Q: The target is a MupG family TIM beta-alpha barrel fold protein.

Target sequence: MKGLSIYLSEPITEETSEWLQRMSAVGFTSLFTSLHIPEDDSSLYVERLQALGHLARELGFELVVDIAPASLATLGKTWETAATLTDWGVTGLRLDYGISPQQIATLSNQMMVALNASTLTADELTEMKAQGLRIDHTEAWHTFYPRPETGLDRTWFDEKNAWLQAQGLRVQAFI

Starting minibinder sequence: MEAREMTLEEFLKEYPDYEFDNPLVESAERVIVIETPKSLDVFPDSDNLWIEKDPDGKPVAYLI

Computed backbone of the complex, before any changes:
């Protein structure tokens, strides 16, 4: 999979659309953004997220959003209503904290969920499965980007990925 | 902005003085070339490519 990160701190413009069209032509299919809504700028970030979601839908990109629980609340949403973000062109949610295994399992039946591959445990995954986790809507995404300068533990990384894949999860790692 | 897919050989013919700073690009058979008025960025063409921009707009890419 080829993917792009887009920052909502910057405007979504015609240049954004031209960029995404050209990147699509060379095989990019996925977008990621982190939604941190400043308390005094919420309407601006909603507008930008909607604009990005409309572009993603128009151009055939998946849009995965990392949304903090505080940002979700600022949108007037809960984990039980978070799937309404699909109306804006969001195809998946990156989930780290502030959500229960039951909530994750329920959400996975409504949209794609991306779990933290680096921290996911066997006990957590077992509980999510017991709560009805939809495996084919569930991916495991790393938060670490192994770089020569960071000294990422490659043995740990390879072993973790093999374990996740053996669980039936598609692993995305940005190395 | 231009975004092109080509062989590494084709890239080096177009940019013969290019100095590699990423061994993954230097060893790639195919590359993705992103050219703007301000920058030339080269990535290995892979099914596990992710491009991230820092706040200064410099693209950073990773492979799995």
């Amino acid at each position: 999979m080829k993917g792009l990160s887009i920052y909502l701190s910057e405007p979504i413009t015609e240049e954004t659309s031209e960029w995404l069209q050209r990147m699509s032509a060379v095989g990019f299919t996925s977008l990621f953004t982190s939604l941190h809504i400043p308390e005094d700028d919420s309407s601006l970030y909603v507008e930008r997220l909607q604009a990005l979601g409309h572009l993603a839908r128009e151009l055939g990109f998946e849009l995965v959003v990392d949304i903090a629980p505080a940002s979700l609340a600022t949108l007037g949403k809960t984990w039980e209503t978070a799937a309404t973000l699909t109306d804006w062109g969001v195809t998946g949610l990156r989930l780290d904290y502030g959500i229960s295994p039951q909530q994750i399992a329920t959400l996975s039946n409504q949209m794609m969920v991306a779990l933290n591959a680096s921290t996911l445990t066997a006990d957590e995954l077992t509980e999510m499965k017991a709560q009805g986790l939809r495996i084919d809507h569930t991916e495991a995404w790393h938060t670490f980007y192994p770089r020569p300068e960071t000294g990422l533990d490659r043995t740990w990384f390879d072993e973790k990925n093999a374990w996740l894949q053996a669980q039936g999860l598609r692993v995305q790692a940005f190395i | 902005m231009e975004a092109r897919e080509m062989t590494l050989e084709e890239f080096l013919k177009e940019y013969p003085d290019y100095e590699f700073d990423n061994p993954l690009v230097e060893s790639a058979e195919r590359v993705i070339v992103i050219e703007t008025p301000k920058s030339l960025d080269v990535f290995p063409d892979s099914d596990n490519l992710w491009i991230e921009k820092d706040p200064d707009g410099k693209p950073v890419a990773y492979l799995i």

A: All structures and binding outcomes here are computed predictions, not measurements.

Q: Would you expect L49→I to help this binder engage the target?

A: No, it is predicted to hinder engagement greatly. The binder's loop residue L49 rests against target F28 and shares a backbone hydrogen bond with target G3. With isoleucine, no reliable bound arrangement emerges, leaving the cause unclear.

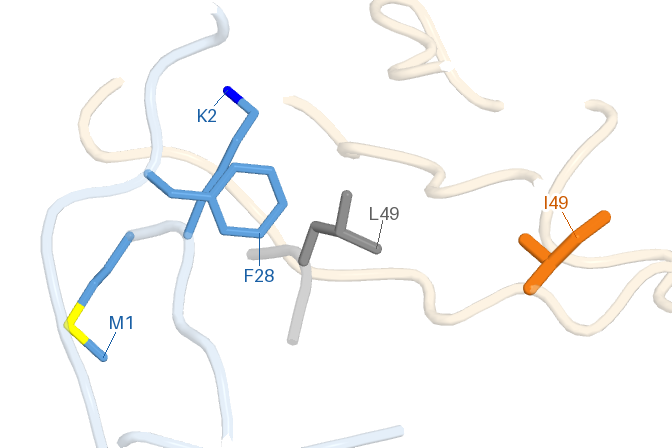
L49→I overlaid on the earlier pose near target M1, K2 and F28, with the old side chain gray, the new one orange and target residues blue. Here and below, any dashes link polar atoms that lie close in one sampled model; the description keeps to bonds found in a majority of the models.

Q: Could N48→K + L49→F give the binder a tighter hold?

A: No, the predicted hold is far looser, with no dependable placement. Binder N48 only grazes target M1, while L49 meets target F28. A bulky ring might crowd that spot, but either change could be responsible.

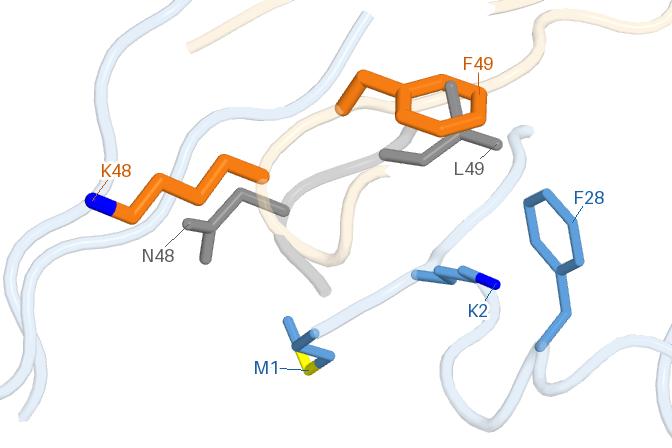
N48→K + L49→F beside target M1, K2 and F28.

Q: Would you expect E52→M to destabilise the complex?

A: Yes, the modelled complex is severely destabilised. E52, on the binder's fourth strand, lies against target S5. The variant cannot be placed reliably, perhaps because these polar surroundings suit glutamate better than methionine.

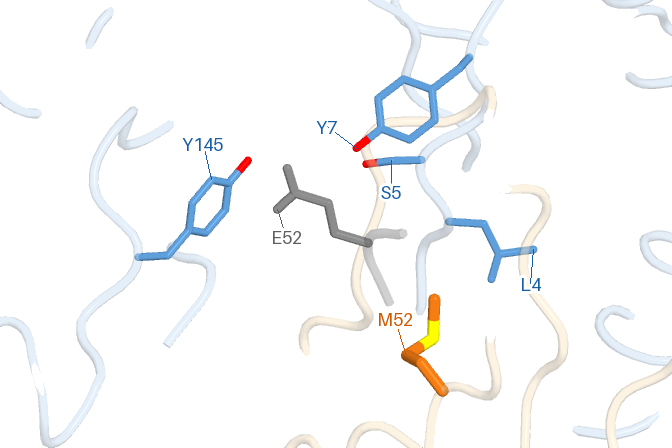
E52→M overlaid on the earlier pose near target S5, Y7 and Y145.

Q: Which direction does affinity move with K53→A?

A: Upward, in the prediction. This fourth-strand position trades contact with target W19 for packing against target Y7, keeping its backbone hydrogen bond to Y7. The gain comes despite binder D47 losing its salt bridge to target K2. This becomes the current lead.

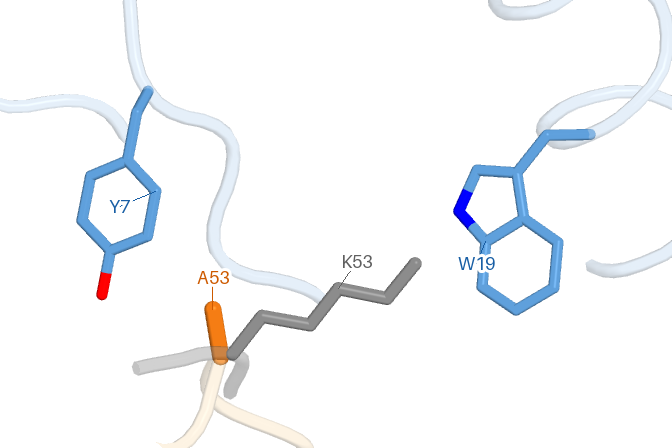
K53→A with target Y7 and W19.

Q: Is binding diminished in the I34→V + D47→Y variant?

A: Yes, predicted binding falls sharply, and no convincing complex forms. Binder I34, on the second strand, touches target M23, and loop residue D47 bonds backbone to backbone with target M1. Shortening the first or enlarging the second could disturb the fit.

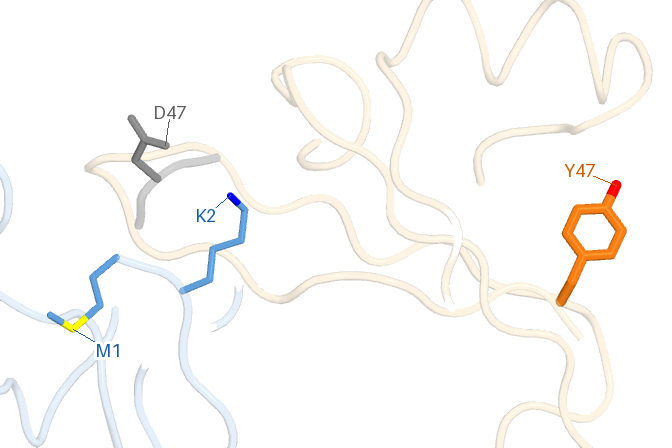
D47→Y overlaid on the earlier pose near target M1 and K2.

Q: Predict the consequence of L49→I in the current lead.

A: Probably much weaker engagement. Leucine here contacts target K2 and F28 and keeps its backbone bond to G3. Isoleucine again leaves the binder without a trustworthy placement.

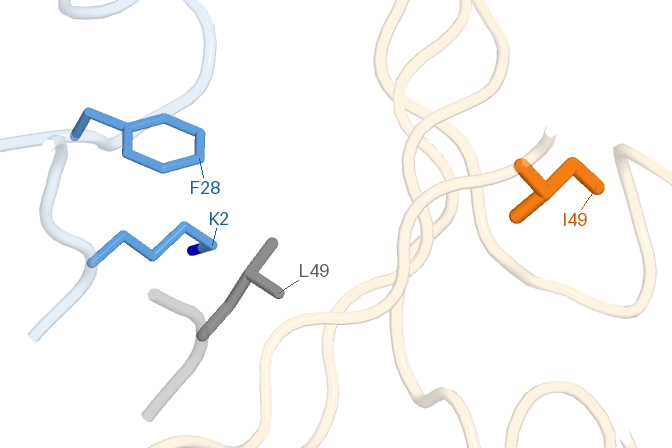
L49→I overlaid on the earlier pose near target K2 and F28.

Q: Would you expect Y62→I to help engagement?

A: No, predicted engagement is about the same. On the binder's fifth strand, isoleucine retains tyrosine's packing against target Y145 and I175 but loses target R147, hydrogen bond included. That bond seems dispensable. The change is not kept.

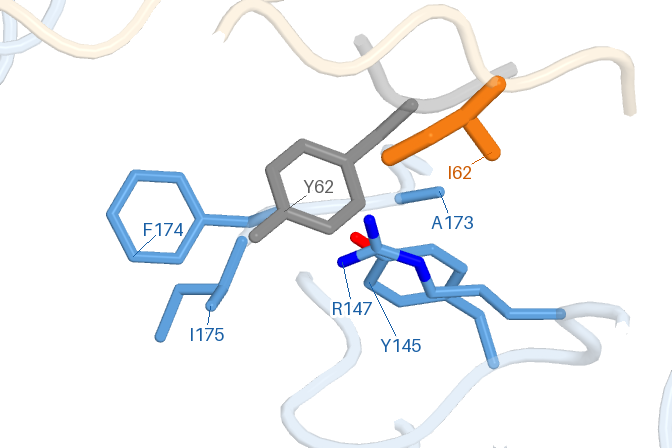
Y62→I among target Y145, R147 and I175.

Q: Could I64→K tighten the hold?

A: No, a looser hold is predicted. The binder's terminal isoleucine touches target F157, Q172 and A173, whereas lysine meets A173 and F174. A charge may be unwelcome on this largely nonpolar patch.

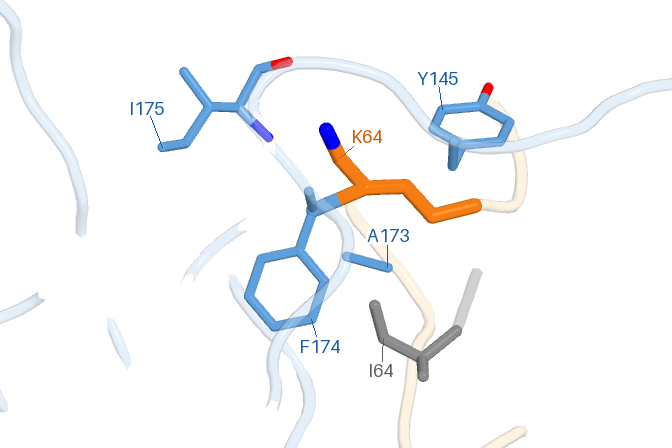
I64→K near target A173 and F174, with the old binder overlaid on the new pose.

Q: Would you expect A3→V + A53→K to destabilise the complex?

A: No, it is predicted to be greatly stabilised, making this the current lead. On the binder's first strand, valine keeps alanine's contacts with target R22 and V26 and adds M23. Restored K53 leaves target Y7 for W19, and binder E5 gains target V26. Only V3 now differs from the start, so it earns the advance over that design, plausibly by fitting the target helix more fully.

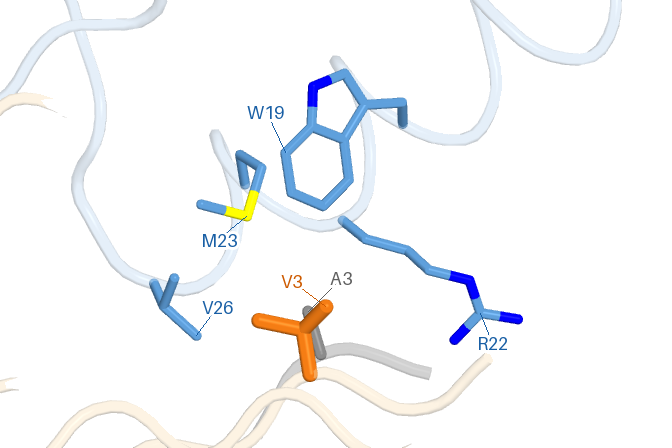
A3→V against target W19, R22, M23 and V26.

Q: Which way does affinity move with P55→E?

A: Predicted affinity rises, and E55 joins the current lead. Neither residue at this loop position makes lasting target contact. Binder I51 gains target W19 while binder L63 loses backbone hydrogen bonds to the target, so the contacts offer no clear explanation.

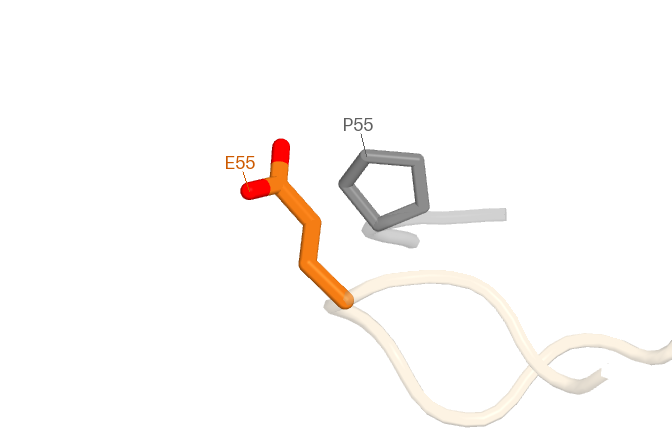
P55→E, with no target residue close enough to draw.

Q: Is binding diminished in the I64→N variant?

A: No, predicted binding is essentially undiminished. Asparagine gives up isoleucine's contact with target F157 and finds no steady partner, suggesting that this contact contributes little. I64 stays.

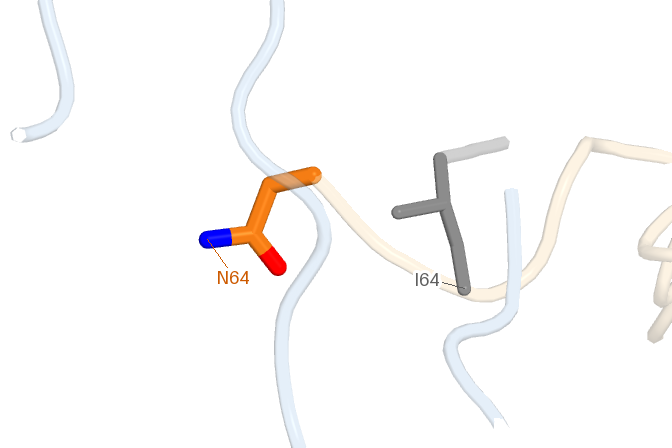
I64→N, with the old binder overlaid on the new pose and no target residue nearby.

Q: What consequence do you predict for L49→M + K53→A?

A: Probably much weaker engagement. Methionine preserves leucine's contacts and adds a backbone bond to target M1. Alanine only skims target Y7, and binder positions 51 and 53 both lose target W19. That loss may matter, but alanine helps in an earlier design, so neither change can be blamed alone.

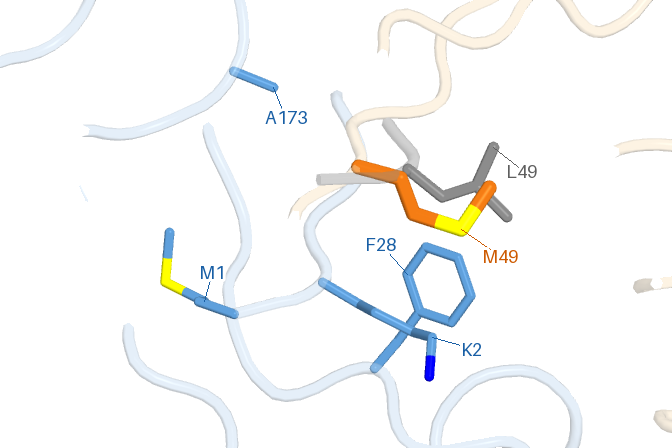
L49→M with target M1, K2, F28 and A173.

Q: Would you expect Y62→N to help the binder engage?

A: No, modelled engagement hardly moves, and Y62 stays. Asparagine exchanges packing against target I175 for contact with target Y145 and hydrogen bonds to Y145 and R147, apparently an even trade.

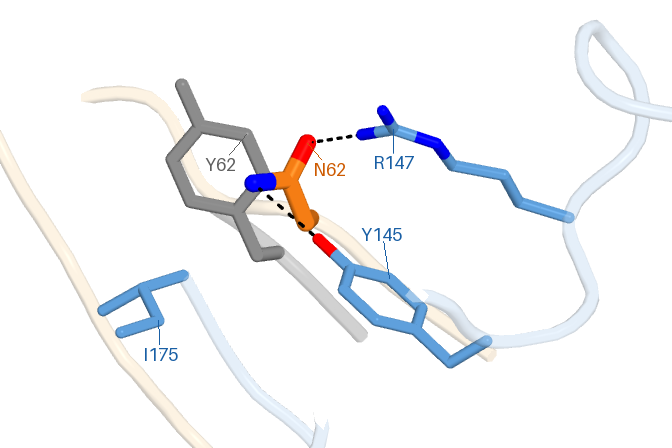
Y62→N with target Y145, R147 and I175.

Q: Could E5→Y give a tighter hold?

A: No, the predicted hold is much looser. Glutamate on the binder's first strand leans on target V26, which tyrosine scarcely reaches. Binder V3 also loses target R22 and M23, and binder M1 loses target W19, suggesting that the ring shifts this strand along the helix.

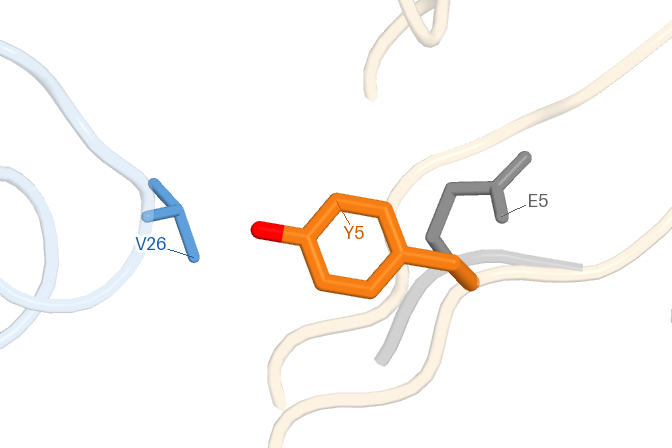
E5→Y near target V26, with the old binder overlaid on the new pose.

Q: Would E5→K + L49→I destabilise the complex?

A: No, computed stability stays about level, and neither change is kept. Lysine still meets target V26, perhaps through its flexible carbon chain. Isoleucine keeps target K2, F28 and the G3 bond, adding a backbone bond to target M1. Its effect apparently depends on the surrounding sequence.

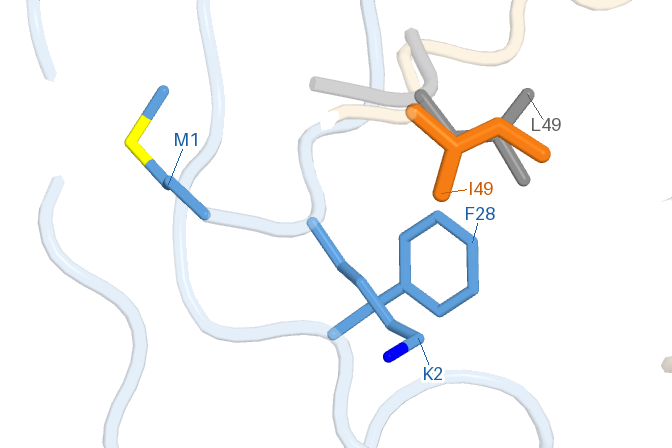
L49→I beside target M1, K2 and F28.

Q: Where does affinity go with K53→R + I64→L?

A: Predicted affinity stays put. Arginine retains target W19 and adds a salt bridge to target E15. Leucine retains target F157 and adds V171, Q172, A173 and a backbone bond to R154. The extra contacts bring no evident benefit, so the current lead stands.

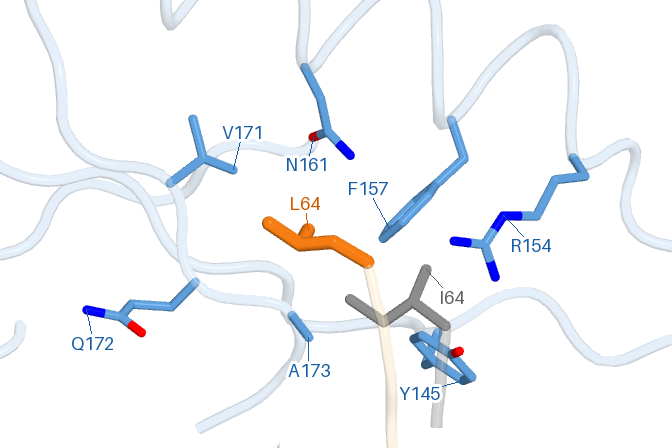
I64→L among target R154, F157, V171, Q172 and A173.

Q: Is binding diminished with I32→K?

A: Yes, drastically in the prediction, which finds no reliable complex. I32, on the binder's second strand, sits against target V26, where partly burying a charge would probably be costly.

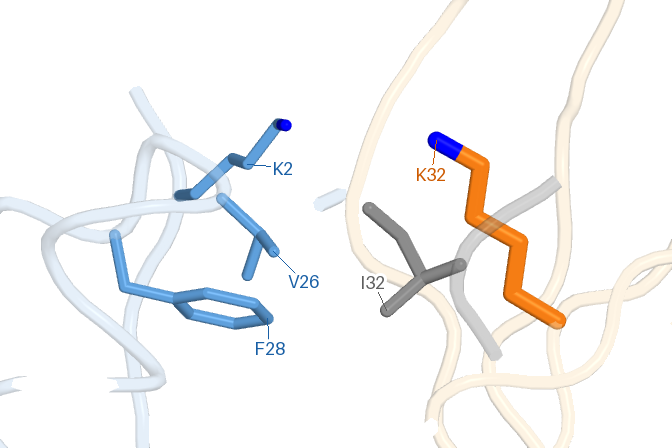
I32→K near target K2, V26 and F28.

Q: Predict the consequence of D45→S + L49→I.

A: Probably no real change in engagement, so the current lead stays. Serine drops the loop's D45 salt bridge to target K2, but binder D47 forms one, possibly compensating. Isoleucine preserves leucine's contacts with target K2, G3 and F28.

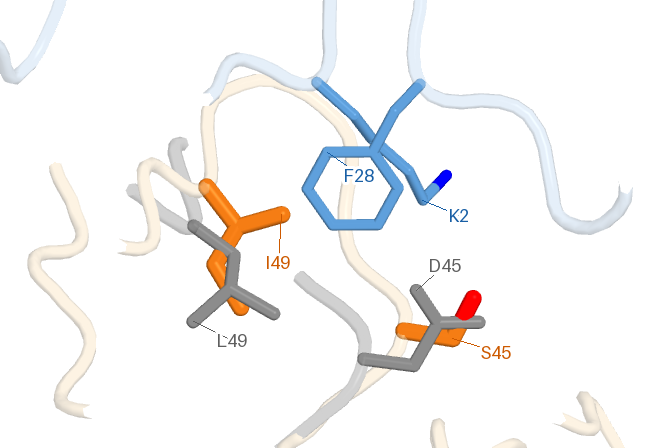
D45→S + L49→I beside target K2 and F28.

Q: Would you expect V3→N + I51→M to help engagement?

A: No, it is predicted to hinder it severely. Asparagine hydrogen-bonds to the backbone of target R22 but loses M23. On the fourth strand, methionine keeps backbone bonds to target G3 and S5 and contact with F28, but swaps W19 for M23. Poorer nonpolar packing on the helix may be responsible, through either change.

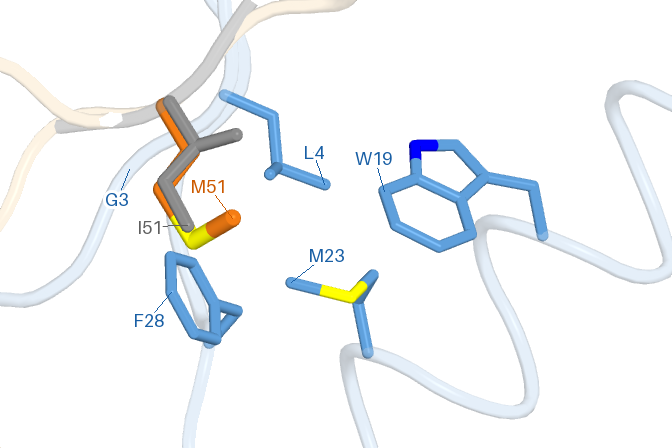
I51→M among target G3, W19, M23 and F28.

Q: Which design comes out best overall?

A: The one carrying A3→V + P55→E, predicted to bind far better than the start, with a confidently modelled interface.

Final sequence: MEVREMTLEEFLKEYPDYEFDNPLVESAERVIVIETPKSLDVFPDSDNLWIEKDEDGKPVAYLI

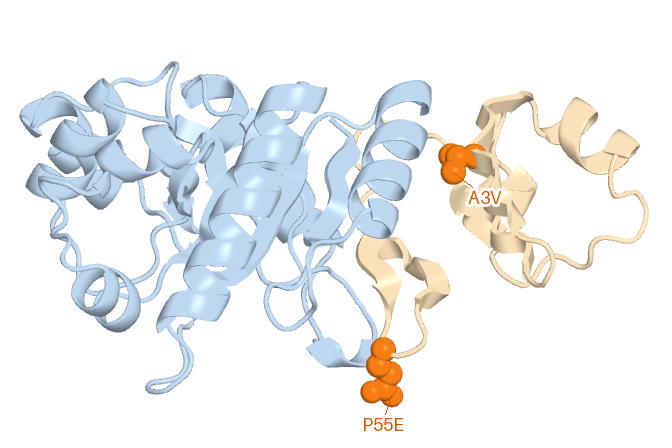
The final complex, with the target pale blue, the binder pale orange and the side chains from A3→V + P55→E as orange spheres.

Q: What does this target want from a binder?

A: The predictions favor backbone pairing of binder D47, L49 and I51 with target M1, G3 and S5, while binder W50 nestles against target L4, F32 and W141. They also favor nonpolar coverage of the target helix bearing W19, M23 and V26, supplied by valine at binder position 3 and isoleucines at 32, 34 and 51. Leucine is the safest choice at 49, and long, flexible side chains suit 5 and 53 in the best design. Glutamate is favored at 52 and, for unclear reasons, at 55. Positions 62 and 64 are more forgiving.

They argue against lysine at 32 or 64, tyrosine at 5 and methionine at 52, and against assuming that extra contacts alone improve a design.